# Tuning a helical minibinder against a pike C-type lectin domain

A phenylalanine on a strand of the target sits at the heart of this binding site, with other hydrophobic side chains nearby and polar ones around them. The target is a C-type lectin domain-containing protein from northern pike, Esox lucius, and the binder has 77 residues. Every structure and outcome here is a model's prediction, untested by experiment.

Target sequence: MNEHSFYWDLFSGKHKCPKRWFEFQSQCFLIDKTARTWREAEHHCVSLGRNLESEHDSNCYSGHLASVHNPEEFQFLQALTQTVSLPLWIGGSAQDGRWSWSDSSKFNYKNWAKGKPENFDPARRPCIQMNYGEKHRWNDATCGMKFLSLCSLRTE

Starting binder: MDEEEARRLIEEARRALERARRGEASAKEVHDFTYRLNRAVSESPGVSPELKAEARELFLQLLSMLVAMLMAEEERQ

Predicted starting complex, target first:
Amino acid sequence: MNEHSFYWDLFSGKHKCPKRWFEFQSQCFLIDKTARTWREAEHHCVSLGRNLESEHDSNCYSGHLASVHNPEEFQFLQALTQTVSLPLWIGGSAQDGRWSWSDSSKFNYKNWAKGKPENFDPARRPCIQMNYGEKHRWNDATCGMKFLSLCSLRTE
Amino acid sequence: MDEEEARRLIEEARRALERARRGEASAKEVHDFTYRLNRAVSESPGVSPELKAEARELFLQLLSMLVAMLMAEEERQ
């Protein structure tokens, strides 16, 4: 039995969140280590929520790319991603000049890096990354690029 | 938890953070403190905003250490 495997079992026994997911407030978060386009990443986060059968509660979670609503959530996610050197996808995207979160939560907090967002063209659909620049804030980027991503789960 | 419990937790967590910085704390120990600090910030209406800010700062420091510890363990696999 290696120390790594035993530690993760202890996590699952103490938290509301599935194994390898990090709890903050009432949500669970995971870094998806596979580089994906924004849409692929959103679909993957959704599928993770549907397929959590090993936690004995197979349909209690709603999975999406993470949304950010206040400085405390930003600080937590920054700490969680501090070992990742590149930006990560989060659930923000624009359509017709309006930003929204894929989990349908209110887009009521902004944390744009200096000079961002750059793409205001309503015919384009930019997507939001976090961990951009020296202050690890948000960037609007082409949704078809592949990056690591942050998934979140909420209980239904 | 109440204000007195939160103060004790913060003192314990600061000592654990110091030990962790010296490589003298286990991942389990650090994890337990991050869990307890998160509860103090999120689920403790009787705790002052000042004390919650202290707990949050410690939570972030210990979480960063925990993430680094777990990533280093994964690399050895």
């Amino acid at each position: 039995m290696n120390e790594h495997s035993f530690y993760w079992d202890l996590f699952s026994g103490k938290h509301k969140c599935p194994k390898r997911w990090f709890e903050f407030q009432s949500q669970c978060f995971l870094i998806d280590k596979t580089a994906r386009t924004w849409r692929e990443a959103e679909h993957h986060c959704v599928s993770l929520g549907r397929n959590l059968e090993s936690e004995h509660d197979s349909n209690c979670y709603s999975g999406h790319l993470a949304s950010v609503h206040n400085p405390e959530e930003f600080q937590f996610l920054q700490a969680l991603t501090q070992t990742v050197s590149l930006p990560l996808w989060i659930g923000g995207s624009a359509q017709d000049g309006r930003w929204s979160w894929s989990d349908s939560s209110k887009f009521n907090y902004k944390n744009w890096a200096k000079g961002k967002p750059e793409n205001f063209d309503p015919a384009r659909r930019p997507c939001i990354q976090m961990n951009y620049g020296e202050k690890h804030r948000w960037n609007d980027a082409t949704c078809g690029m592949k990056f690591l991503s942050l998934c979140s789960l909420r209980t239904e | 938890m109440d204000e007195e419990e939160a103060r004790r937790l913060i003192e314990e967590a600061r000592r654990a953070l110091e030990r962790a910085r010296r490589g003298e704390a286990s991942a389990k120990e650090v994890h337990d403190f991050t869990y307890r600090l998160n509860r103090a910030v999120s689920e403790s209406p009787g705790v002052s905003p000042e004390l919650k800010a202290e707990a949050r700062e410690l939570f972030l420091q210990l979480l960063s250490m925990l993430v680094a510890m777990l990533m280093a363990e994964e690399e050895r696999q």

That phenylalanine is target F22. Initially, the binder's third helix lays L63, V67 and L70 against it and sets F59 against target F24 and F76, while the second helix reaches target Y7, H15 and Q25. Each variant is made from, and compared with, the current lead, meaning the best design so far.

## N38T/R56N/L63V/S64L

N38T/R56N/L63V/S64L ranks far lower than the starting design. In the original binder, N38 hydrogen-bonds to the backbone of target Q25, R56 meets E72, L63 nestles against F22, F76 and A79, and the S64 backbone bonds to Q82. The variant cannot be placed reliably on the target. A shorter valine might underfill the hydrophobic patch, but no substitution can be blamed individually.

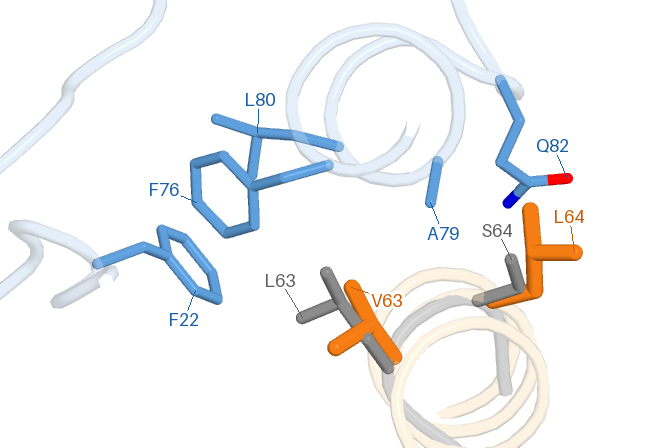
L63V and S64L overlaid on the earlier pose near target F22, F76 and Q82, with old side chains gray, new ones orange and target residues blue. Each close-up shows one of several predicted models, with close polar atoms joined by dashes; some don't hold up in repeat predictions, and the text doesn't count them.

## S64P

S64P gives a better predicted binder and becomes the current lead. In the third helix, a backbone hydrogen bond to target Q82 gives way to proline packing against that residue. Target L80 also changes partners, from binder V67 to L63. Proline often distorts helices, so a local adjustment may seat this one better.

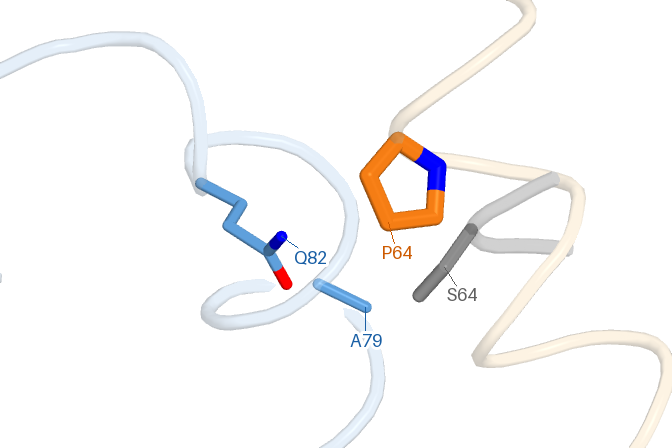
S64P beside target A79 and Q82.

## M71D

With M71D, predicted affinity increases greatly, and the substitution is carried forward. Methionine at this third-helix position rests against target K33, whereas aspartate forms salt bridges with both R20 and K33. Binder L70 also gains packing against R20, while binder Y35 leaves target H15. A negative charge apparently suits these basic loop residues better than a hydrophobic side chain does.

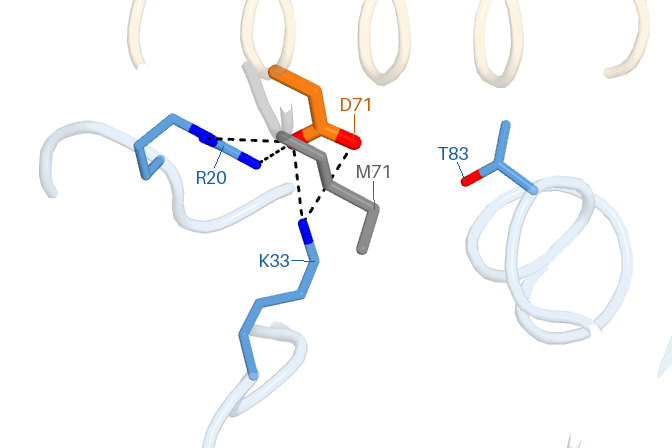
M71D among target R20, K33 and T83.

## K28E/H31G/Y35A/A68K

K28E/H31G/Y35A/A68K ranks about level with the current lead and is set aside. On the binder's second helix, H31 and Y35 give up packing against target L10 and K16, and their small replacements only graze target aromatics. The new E28 reaches target L10, and K68 meets target T83. Elsewhere the binder gains contacts with target Q25 and Y7, but its L70 and D71 lose theirs with R20. Gains and losses may cancel.

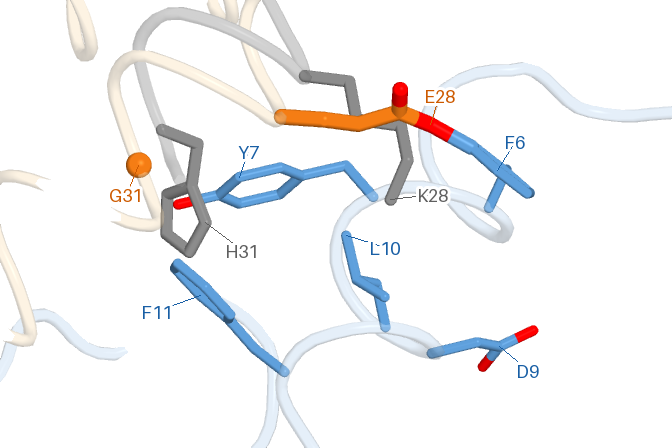
K28E and H31G near target Y7, L10 and F11.

## A27S/T34V/A40D/E75A

The variant A27S/T34V/A40D/E75A ranks higher and takes over as the current lead. Binder position 75 lies in the third helix and the others in the second, and none holds a persistent target contact before or after. Binder N38, however, gains a hydrogen bond to the backbone of target E23. The benefit may be indirect, through helix positioning, and cannot be assigned to one substitution.

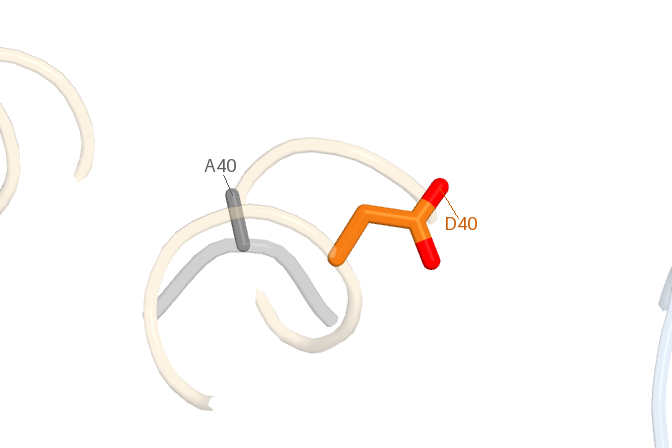
A40D, with no target residue close enough to draw.

## A68E

A68E leaves predicted affinity essentially unchanged and is not kept. Alanine on the third helix just brushes target T83, and glutamate packs against it. Extra contact alone evidently need not improve a design.

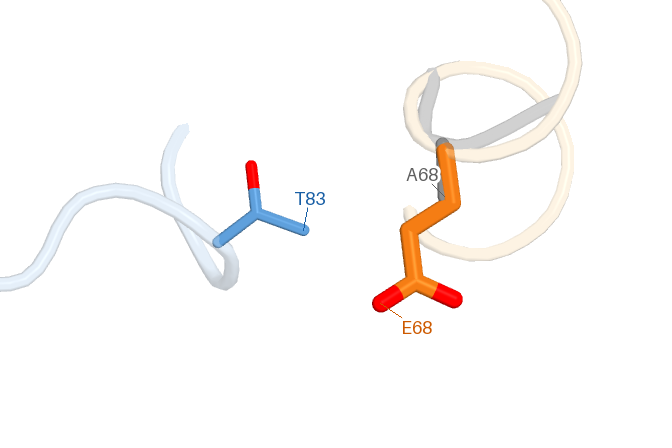
A68E next to target T83.

## N38R

N38R makes a much poorer predicted binder. Arginine forms a salt bridge with target E23 and leans on F24, but gives up asparagine's hydrogen bond to the E23 backbone. Such bonds demand precise distance and orientation, which a short amide plausibly supplies better here. The new charge pair does not appear to compensate.

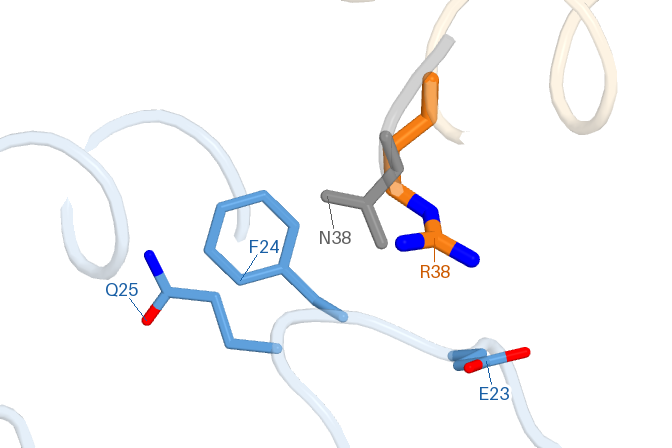
N38R alongside target E23, F24 and Q25.

## R56S

With R56S, the modelled interface deteriorates sharply. This third-helix arginine only skims target E72 and Q75, and serine has no lasting target contact. Binder R39 also loses its salt bridge to target E23. The direct contacts seem too slight to explain the drop, so R56 may help through longer-range attraction or by supporting the binder's position.

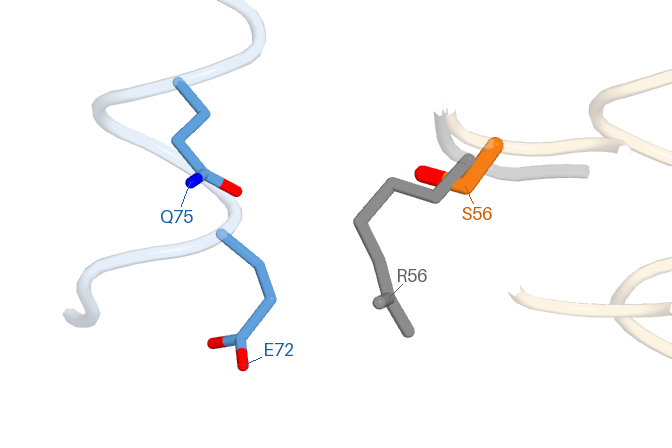
R56S near target E72 and Q75.

## E54Q

E54Q makes no appreciable difference to the ranking, and the current lead stands. Neither side chain engages the target steadily from this third-helix position, which probably explains why removing the charge matters little.

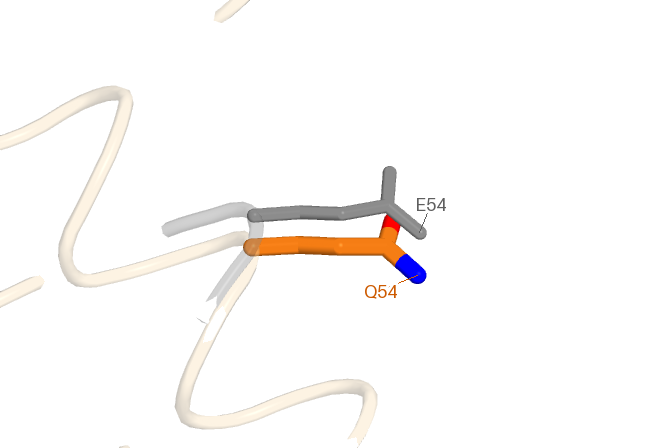
E54Q, with no target residue within drawing range.

## L58V

Predicted affinity holds about steady with L58V, which is not adopted. Neither leucine nor valine keeps a target contact, although the adjacent binder residue, F59, does. Successive helix residues point about 100 degrees apart, so neighbours can have very different roles.

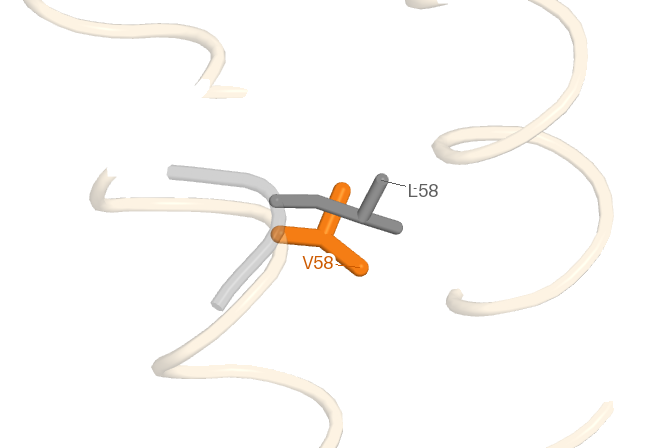
L58V, with no target residue near enough to show.

## L60I/L66K/A68W/D71N

Predicted affinity decreases steeply with L60I/L66K/A68W/D71N. In the current lead's third helix, L60 lies against target Q75, L66 against F22, and A68 lightly against T83, while D71 pairs with R20 and K33. No dependable bound arrangement emerges for the variant. Placing lysine by the hydrophobic patch and neutralizing the aspartate are both plausible costs, but their effects cannot be separated from the others.

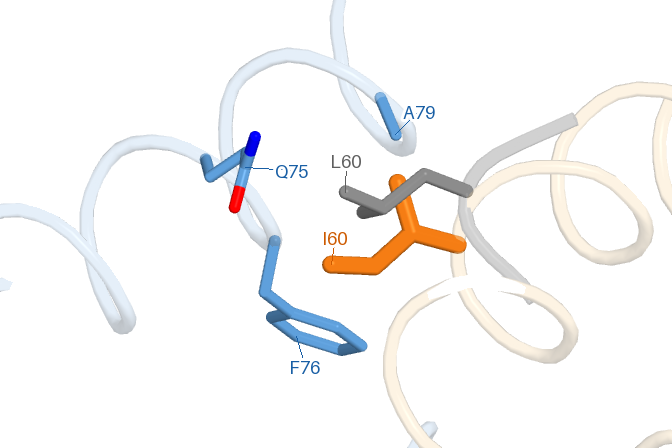
L60I near target Q75, F76 and A79.

## K28E

K28E on its own yields a comparable predicted binder and is not retained. In the starting design, this lysine sits near the like charge of target K14, so reversal might seem helpful. In the current lead, however, it has no consistent target partner, and glutamate finds none either.

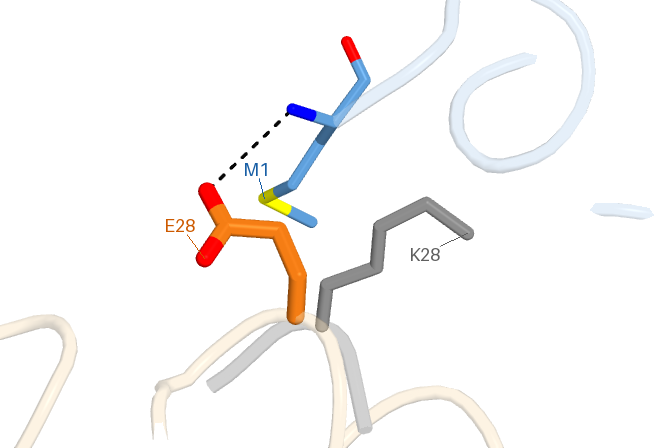
K28E with target M1.

## R56Q/L60V/L66Y/A68V

R56Q/L60V/L66Y/A68V ranks much lower than the current lead. It alters third-helix residues that pack against target Q75 and F22 or lightly touch E72 and T83. The variant's placement is too uncertain to describe new contacts. Losing the arginine could contribute, as R56S suggests, but the other substitutions may matter too.

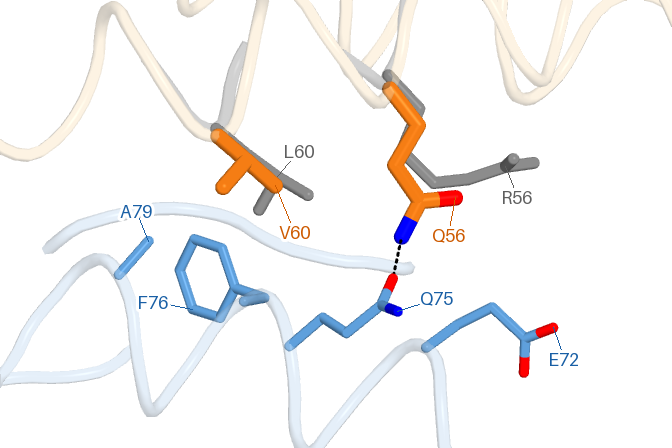
L60V and R56Q near target E72, Q75, F76 and A79.

## F59W

The modelled interface deteriorates with F59W. Like phenylalanine, tryptophan packs from the third helix against target F24 and F76. Yet the binder shifts, and target E23 loses both its backbone hydrogen bond with binder N38 and its salt bridge with binder R39. The larger ring seems to fit only at the second helix's expense.

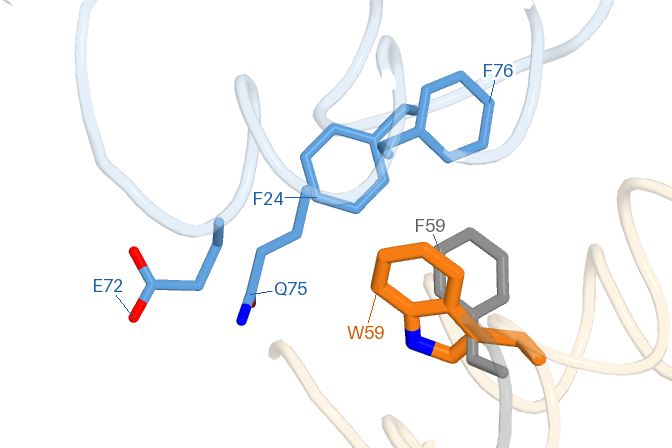
F59W among target F24, E72, Q75 and F76.

## V67I

V67I is a poorer predicted binder. Isoleucine keeps this third-helix position against target F22 and adds contact with L80, while binder R39 comes near the like-charged target K16. Repulsion or crowding might outweigh the added packing, though the contacts do not settle the cause.

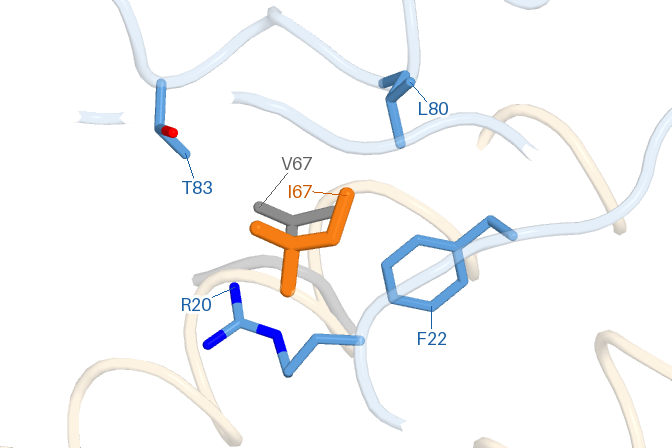
V67I with target R20, F22, L80 and T83.

## N38F

With N38F, predicted affinity decreases greatly. The ring lies against target F24 and Q25, but cannot reproduce the hydrogen bond to the E23 backbone. The binder moves, and its P64 loses contact with target A79. Together with N38R, this suggests that the position needs a compact hydrogen-bonding side chain.

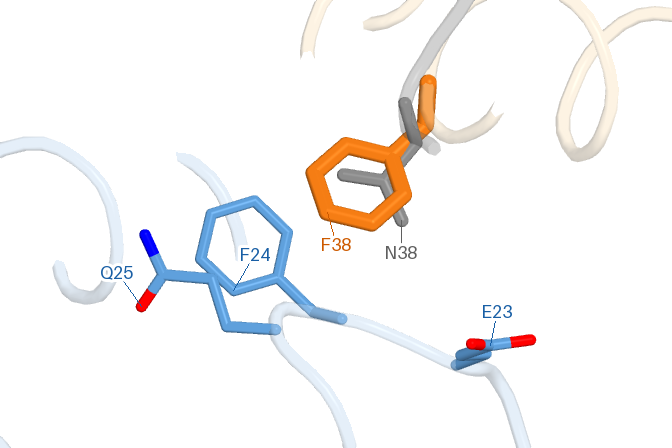
N38F beside target E23, F24 and Q25.

## The resulting design

The best design overall carries A27S/T34V/A40D/S64P/M71D/E75A. It ranks far higher than the starting design, and its interface is predicted with confidence.

Final binder: MDEEEARRLIEEARRALERARRGEASSKEVHDFVYRLNRDVSESPGVSPELKAEARELFLQLLPMLVAMLDAEEARQ

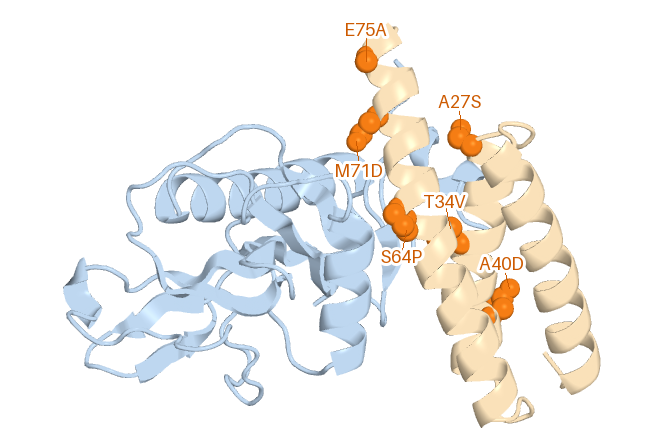
The final complex, with the target pale blue, the binder pale orange and side chains that differ from the start as orange spheres.

## What this target wants from a binder

The predictions favor a hydrophobic helix face, made of binder F59, L63, L66, V67 and L70, over target F22, F24, F76, A79 and L80. Size appears to matter, since phenylalanine is preferred to tryptophan at binder position 59, and valine to isoleucine at 67. Proline suits position 64, against target A79 and Q82.

Around that patch, they favor matched polar groups. Binder D71 pairs with target R20 and K33, and binder E74 also pairs with R20. On the second helix, N38 bonds to the backbone of target E23 while R39 complements its charge. Arginine is also favored at binder position 56, despite its light contacts.

The substitutions tested singly at binder positions 28, 54, 58 and 68 change little. The predictions argue against bulky replacements for N38, shortening R56 to serine, and enlarging F59 or V67 simply to gain packing.